Designing a minibinder against a MerR family regulator

An arginine stands out on one helix of the target, a MerR family transcriptional regulator from Actinomycetes. Its side chain offers a hydrocarbon stem and a positively charged tip, and the starting design, an 80-residue minibinder, meets it from several directions. All structures and binding effects described here are computed rather than measured.

Target sequence: MRIGELAQRAGTSTRSLRYYEAQGLLPARRAANGHREYDESDLRLVQEIRSLLEIGFALEETRPFVECLRAGHASGDVCPASIEVYRRKLAELNAGIARLSEIRDRLAAQLETVSDLEGKRPCSR

Starting binder: SEFERRMESAGMAIAAAGDDEAKVRPLFFAALRIIAEYFERGEPAKTLLRYLNILEPLQPRNDEEAARRFEALRERIERQ

In silico complex, binder last:
């Protein structure tokens, strides 16, 4: 298939596909007539990249998953390098959760303090 | 590195603009300015040229000024 059909089927733009090619994530292939040519395995690579980007991975973080698929594995996440990316992302998320939990606890404590002060005002029922 | 992170962010922004050439053009010039800045700061020419090659297919379409600025920067870096 040509680059326009690949972009349509993957739900992206030709500029995005050219960027992935320039980054070495999508192979640059040419048919005998000189046009860029793509197959179903290329579509699978683009779909993997897009799904990882959608859940918050950076483009460079998708590389181990792409290489894993290009090596012939059924899933991009079974290779050691992909697992390491998962571990790093999970550590980042856990650190973020800890920070948000701390903020939540501080707000809860402040709200309790203000509410206790409100309840100590003279009764005006 | 800081340079690499800035260039990755710039490339993603250009790619996300897709076919909107009005958005692509200023993002492309901003990416060229980052490369020029780090050239003056002594970033190795090999690294700078790698990112110019990544940006080359992302140029705004039918834009002679963008192409001219791109080639001028490439030539300046290659002379070093």
């Amino acid at each position: 298939m040509r680059i326009g059909e690949l972009a349509q089927r993957a739900g992206t733009s030709t500029r995005s596909l050219r960027y992935y090619e320039a980054q070495g994530l999508l192979p640059a292939r040419r048919a005998a007539n000189g046009h860029r040519e793509y197959d179903e395995s290329d579509l699978r690579l683009v779909q993997e990249i897009r799904s990882l980007l959608e859940i918050g991975f950076a483009l460079e973080e998708t590389r181990p998953f792409v290489e894993c698929l290009r090596a012939g594995h059924a899933s991009g996440d079974v290779c050691p390098a992909s697992i390491e990316v998962y571990r790093r992302k999970l550590a980042e998320l856990n650190a973020g959760i800890a920070r948000l939990s701390e903020i939540r606890d501080r707000l809860a404590a402040q709200l309790e303090t203000v509410s206790d002060l409100e309840g100590k005002r003279p009764c005006s029922r | 590195s800081e340079f690499e992170r800035r260039m990755e962010s710039a490339g993603m922004a250009i790619a996300a603009a897709g076919d909107d050439e009005a958005k692509v053009r200023p993002l492309f010039f901003a990416a060229l300015r980052i490369i020029a800045e780090y050239f003056e700061r002594g970033e190795p020419a090999k690294t700078l040229l790698r990112y110019l090659n990544i940006l080359e297919p992302l140029q705004p379409r039918n834009d002679e000024e963008a192409a001219r600025r791109f080639e001028a920067l490439r030539e300046r870096i290659e002379r070093q």

Each trial alters the baseline, meaning the best binder so far, which is initially the starting design.

Trial 1. Does changing the binder's glycine 18 to tyrosine give a variant that outperforms the baseline?

Prediction: No, it underperforms badly. Binder Gly18 lies in a loop and hydrogen-bonds through its backbone to target Arg15. With tyrosine there, no reliable bound arrangement emerges. The loop may need glycine's flexibility, or may lack room for a ring.

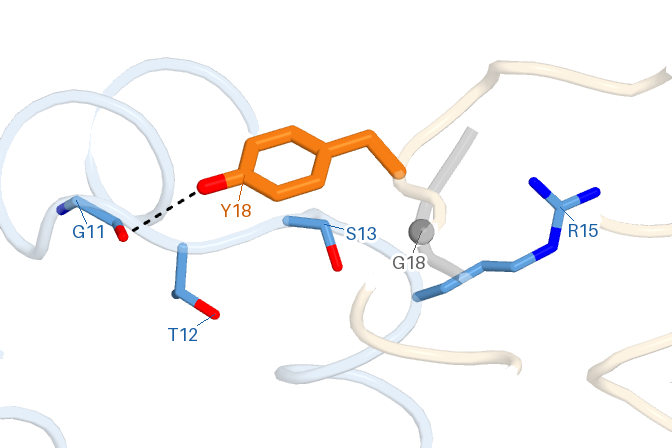
Glycine 18 to tyrosine, with the old residue gray, the new orange, and target Gly11, Thr12, Ser13 and Arg15 blue. Throughout, dashed lines are the polar contacts of just the one model drawn; only those that persist from model to model count as bonds in the text.

Trial 2. Is predicted binding unaffected by changing glycine 11 to serine, glutamate 21 to aspartate and glutamine 59 to glutamate?

Prediction: No, it drops sharply. In the baseline, binder Gly11 grazes target Tyr19, while binder Glu21 forms a salt bridge and binder Gln59 a backbone hydrogen bond with target Arg15. The variant cannot be placed with confidence. Aspartate's shorter reach could strain the bridge, but any of the changes may be responsible.

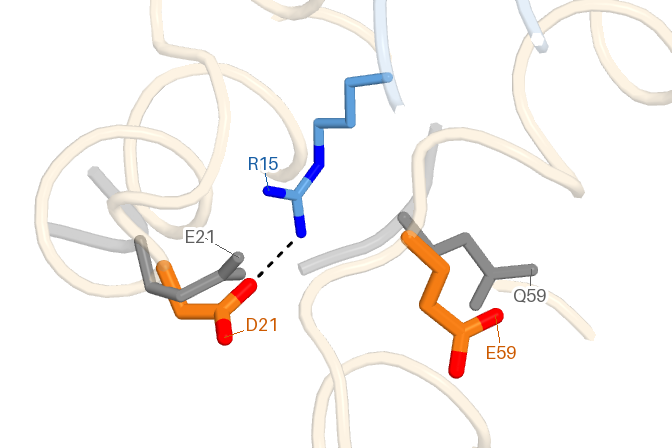
Glutamate 21 to aspartate and glutamine 59 to glutamate, beside target Arg15.

Trial 3. Does valine 24 to leucine weaken or strengthen modelled binding?

Prediction: It weakens it greatly. Val24, on the binder's second helix, rests against target Arg15, whereas the leucine variant finds no convincing fit. Both side chains are hydrophobic, so the likely trouble is leucine's size or shape.

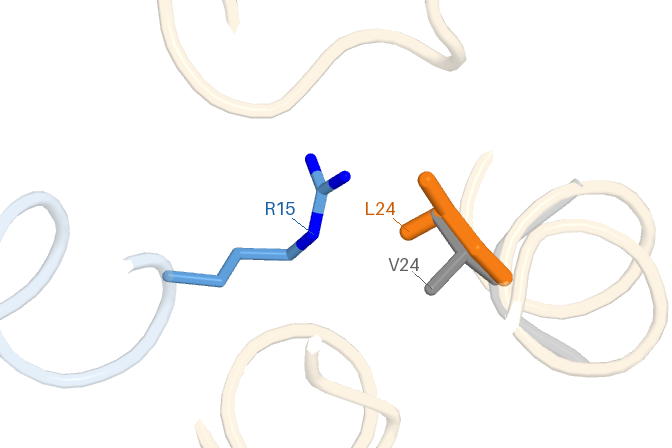
Valine 24 to leucine, beside target Arg15.

Trial 4. Is there any expected binding benefit from alanine 15 to asparagine?

Prediction: None; it is a liability. Ala15, on the binder's first helix, lies against target Ser16 and Tyr19, with a backbone hydrogen bond to the serine. Asparagine also touches both and hydrogen-bonds to the serine, but binder Leu58 loses its packing against target Arg18. A polar amide may sit awkwardly here and disturb its neighbours.

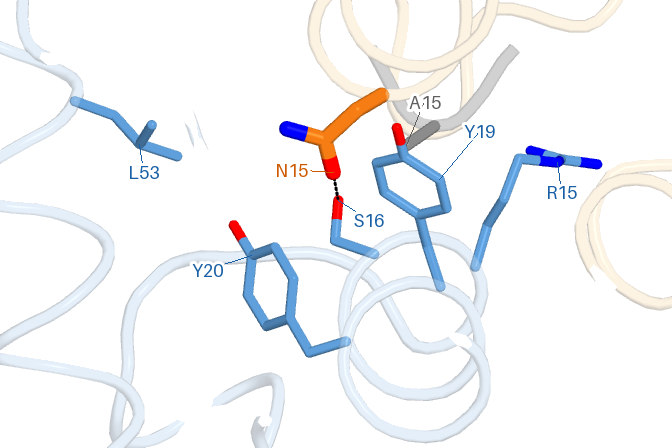
Alanine 15 to asparagine, among target Arg15, Ser16, Tyr19, Tyr20 and Leu53.

Trial 5. Suppose a binder must be at least as good as the baseline. Does one with serine 9 to arginine, arginine 61 to lysine and glutamate 75 to arginine clear that bar?

Prediction: Yes, it roughly matches the baseline, though a tie is not carried forward. Binder positions 9 and 75 make no lasting target contact before or after. Binder Arg61 hydrogen-bonds to target Thr14 but brings its positive charge close to target Arg15. Lysine, also positive, loses the bond and only brushes that arginine, so a small loss and a small relief may cancel.

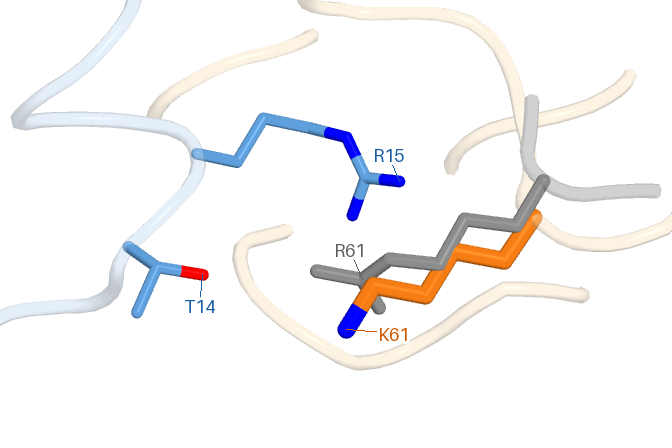
Arginine 61 to lysine, near target Thr14 and Arg15.

Trial 6. Does arginine 50 to lysine reduce the binder's predicted affinity?

Prediction: No, it seems steady. Neither residue engages the target consistently from this spot on the third helix, and the charge is conserved. A new hydrogen bond from binder Glu8 to the backbone of target Leu59 brings no evident advantage.

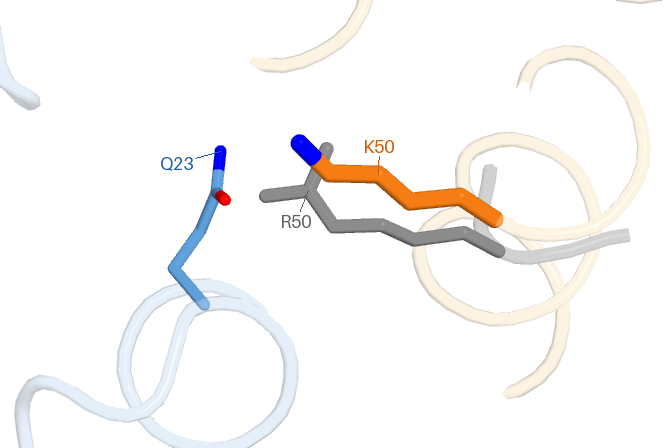
Arginine 50 to lysine, near target Gln23.

Trial 7. Does the leucine 58 to glycine variant outperform the baseline?

Prediction: No, it does far worse. From a binder loop, Leu58 presses against target Arg18 and Tyr19 while its backbone hydrogen-bonds to target Arg15. The glycine variant has no dependable docking position, probably because it removes that hydrophobic surface and loosens the loop.

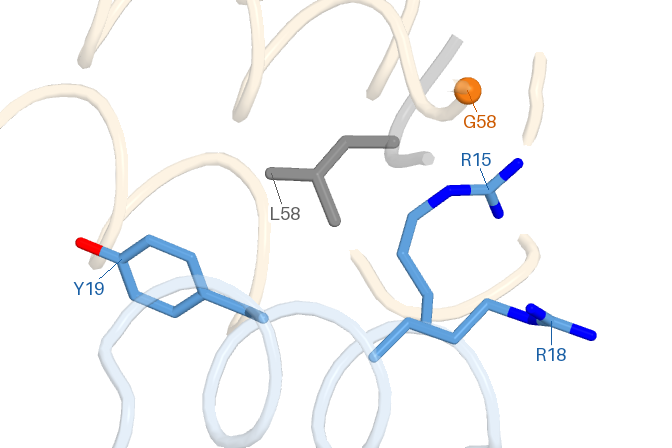
Leucine 58 to glycine, laid onto the earlier design's pose, with target Arg15, Arg18 and Tyr19.

Trial 8. Is it true that arginine 61 to glutamate leaves computed binding unaffected?

Prediction: No, it rises. The binder gives up its hydrogen bond to target Thr14, but sheds a positive charge beside target Arg15 and gains a salt bridge with target Arg18. Binder Pro57 adds a backbone hydrogen bond to that same Arg18. Since the earlier lysine variant brings no gain, reversing the charge is the likely explanation. This design becomes the baseline.

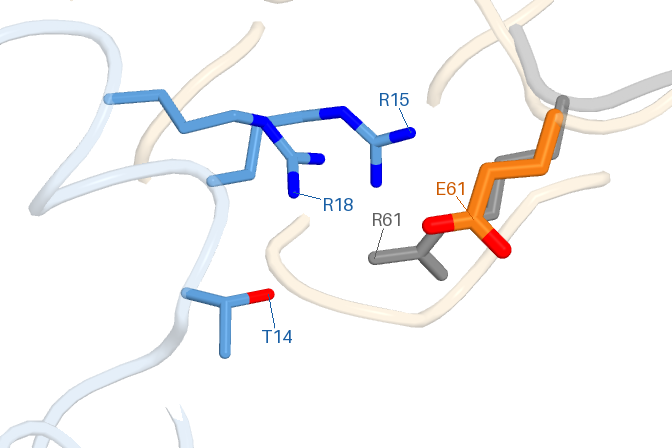
Arginine 61 to glutamate, with target Thr14, Arg15 and Arg18.

Trial 9. Do alanine 15 to isoleucine, lysine 23 to arginine and leucine 58 to isoleucine together weaken or strengthen predicted binding?

Prediction: They strengthen it. Binder Ile15 keeps the packing against target Ser16 and Tyr19 and reaches target Arg15, although the backbone bond to the serine goes. Binder Ile58 retains leucine's contacts and also leans on that arginine. Binder position 23 still has no steady partner, and binder Met12 stops packing against target Tyr19.

More hydrocarbon around the arginine's stem plausibly helps, but no single change can take the credit. All three join Glu61 in the new baseline.

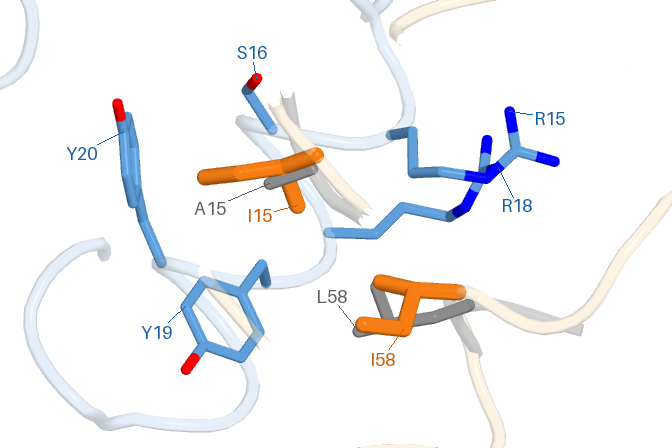
Alanine 15 to isoleucine and leucine 58 to isoleucine, with target Arg15, Ser16, Arg18, Tyr19 and Tyr20.

Trial 10. Is any binding benefit expected from valine 24 to serine?

Prediction: None; it does harm. The small, polar serine only skims target Arg15, where valine packs, and binder Gln59 loses its backbone bond to that arginine. Taken with the leucine result, this suggests a position that needs a nonpolar side chain of about valine's size.

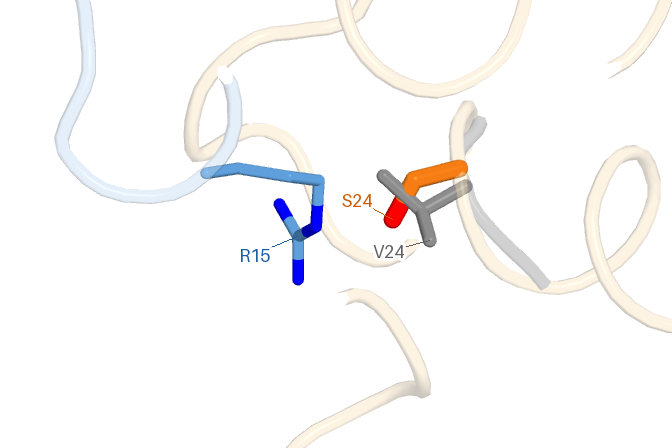
Valine 24 to serine, beside target Arg15.

Trial 11. Is a variant with glutamate 8 to asparagine, isoleucine 15 to alanine and proline 57 to alanine at least as good as the baseline?

Prediction: Yes, it is about level, so the baseline stands. Binder Asn8 turns a faint touch on target Tyr19 into a backbone hydrogen bond. Binder Ala15 keeps contact with that tyrosine and regains the backbone bond to target Ser16, but stops packing against the serine and target Arg15. Binder Ala57 keeps proline's backbone bond to target Arg18 without its packing.

Elsewhere, binder Met12 returns to target Tyr19, and binder Ile54 loses its packing against target Gln23. Gains may offset losses, and isoleucine at binder position 15 appears dispensable in this combination.

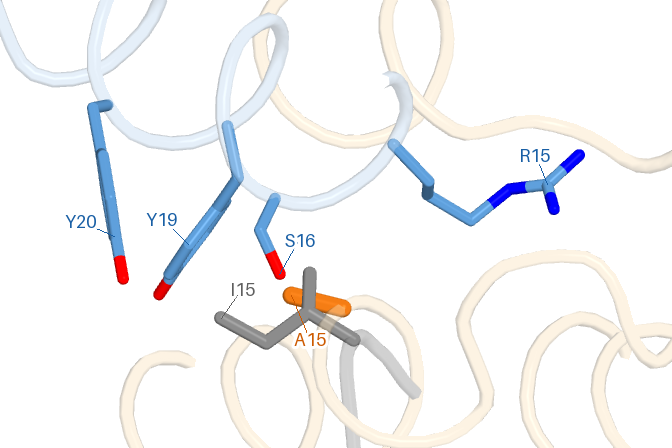
Isoleucine 15 to alanine, with target Arg15, Ser16, Tyr19 and Tyr20.

Trial 12. Does asparagine 62 to aspartate lower the modelled affinity?

Prediction: No, it appears unchanged. Neither residue at this loop position holds a contact with the target. Although it adjoins binder Glu61, the extra negative charge seems to add little without a partner.

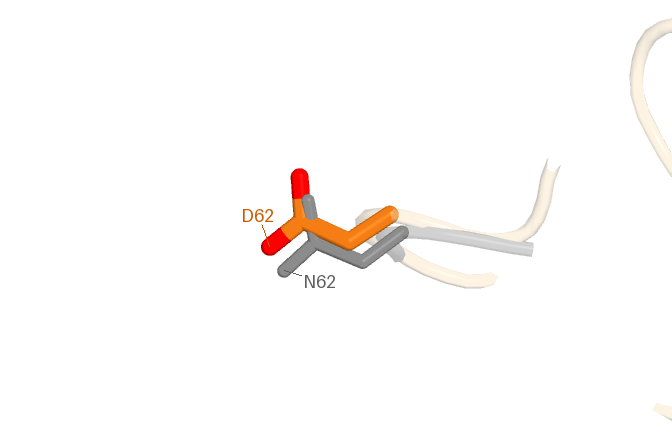
Asparagine 62 to aspartate, with no target residue close enough to draw.

Trial 13. Does the isoleucine 35 to valine variant beat the baseline?

Prediction: No, they perform alike. This position on the binder's second helix has no steady target contact in either form, and the fold apparently tolerates one carbon fewer.

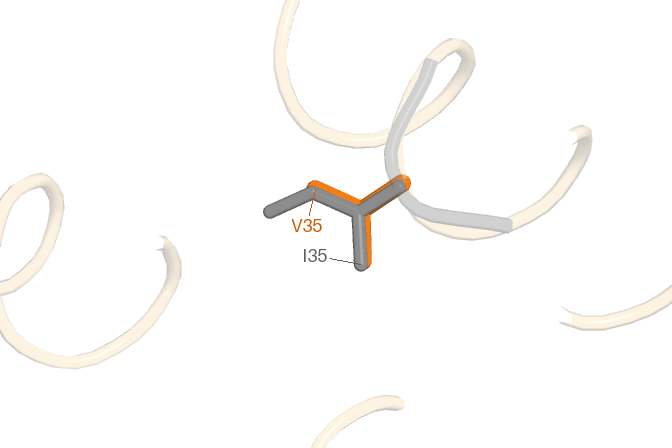
Isoleucine 35 to valine, with no target residue near enough to show.

Trial 14. Does glutamate 8 to asparagine, on its own, leave predicted binding unaffected?

Prediction: Yes, essentially. Binder Glu8 only brushes target Tyr19, and asparagine touches target Tyr19 and Gln23 just as lightly. The backbone bond from trial 11 does not recur, and this peripheral position seems to matter little.

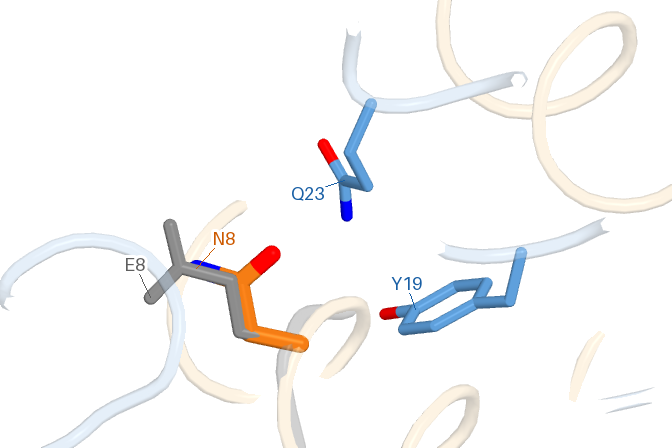
Glutamate 8 to asparagine, near target Tyr19 and Gln23.

Trial 15. Do arginine 50 to proline, proline 60 to glutamine and glutamate 61 to isoleucine weaken or strengthen computed binding?

Prediction: They weaken it severely. In the baseline, binder Arg50 and Pro60 graze target Gln23 and Arg15 respectively, and binder Glu61 pairs with target Arg18. The variant yields no trustworthy complex. Isoleucine cannot form the salt bridge, proline may distort the third helix, and glutamine may slacken the loop, but these effects cannot be separated.

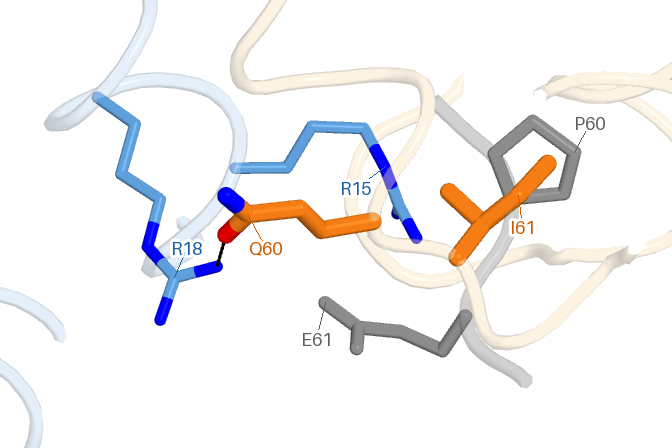
Glutamate 61 to isoleucine and proline 60 to glutamine, with target Arg15 and Arg18.

Trial 16. Is there a predicted binding benefit from glycine 11 to leucine, glycine 18 to aspartate and isoleucine 54 to arginine?

Prediction: None; together they are a major liability. In the baseline, binder Ile54 lies across target Tyr19, Ala22 and Gln23, while the two glycines sit by target Tyr19 and Arg15. The variant's placement is uncertain. Crowding at either glycine, or a charge in place of hydrophobic packing, could be the cause.

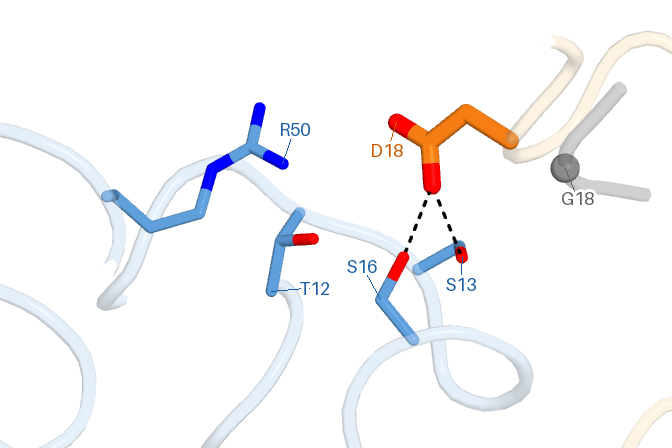
Glycine 18 to aspartate, near target Thr12, Ser13, Ser16 and Arg50.

Trial 17. With the baseline as the bar, does a variant combining glycine 11 to alanine, glutamate 21 to glutamine and isoleucine 58 to arginine clear it?

Prediction: No, it falls far short, and no clear binding mode emerges. Glutamine lacks the charge for the salt bridge to target Arg15, and alanine adds bulk beside target Tyr19. The new arginine puts a positive charge where isoleucine nestles against target Arg15, Arg18 and Tyr19. Each is a plausible cause, and none is tested alone.

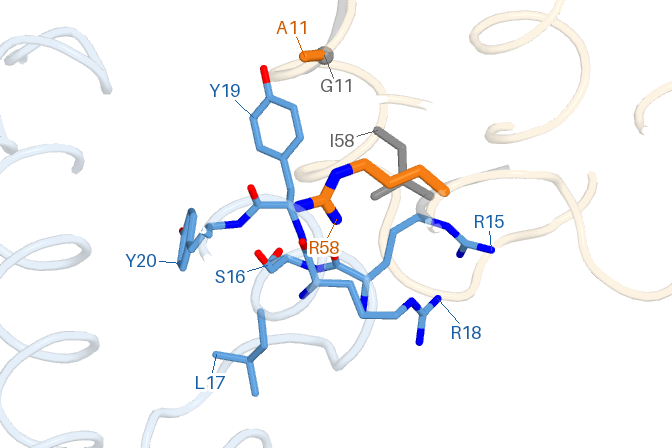
Isoleucine 58 to arginine and glycine 11 to alanine, laid onto the earlier design's pose, with target Arg15 through Tyr20.

The best design is the one from trial 9, which is predicted to bind far better than the start and has a confidently modelled interface. It carries alanine 15 to isoleucine, lysine 23 to arginine, leucine 58 to isoleucine and arginine 61 to glutamate.

Final binder: SEFERRMESAGMAIIAAGDDEARVRPLFFAALRIIAEYFERGEPAKTLLRYLNILEPIQPENDEEAARRFEALRERIERQ

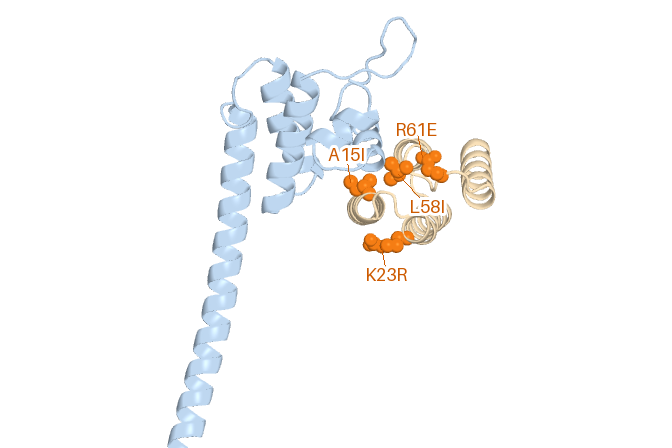
The whole final complex, with the target pale blue, the binder pale orange and side chains that differ from the start as orange spheres.

The predictions favor a binder that meets the target's two arginines with acidic side chains: binder Glu21 for target Arg15, and binder Glu61 for target Arg18. Loop backbones complete the polar network, with binder Gly18, Ile58 and Gln59 bonding to the first arginine and binder Pro57 to the second.

They also favor closely fitted nonpolar packing. On the binder, that means valine at 24, isoleucine or leucine at 58, and isoleucine or alanine at 15. Binder Ile54 covers target Tyr19, Ala22 and Gln23, and binder Met12 meets target Leu53 and Leu59, though neither is tested alone.

The binder changes to avoid, by these predictions, are a bulky replacement for Gly18, a larger or polar residue at 24, asparagine at 15, loss of the side chain at 58 and a positive charge at 61. Binder Gly11 and Glu21 are prudently kept too, since every variant altering them fares far worse, although always alongside other changes.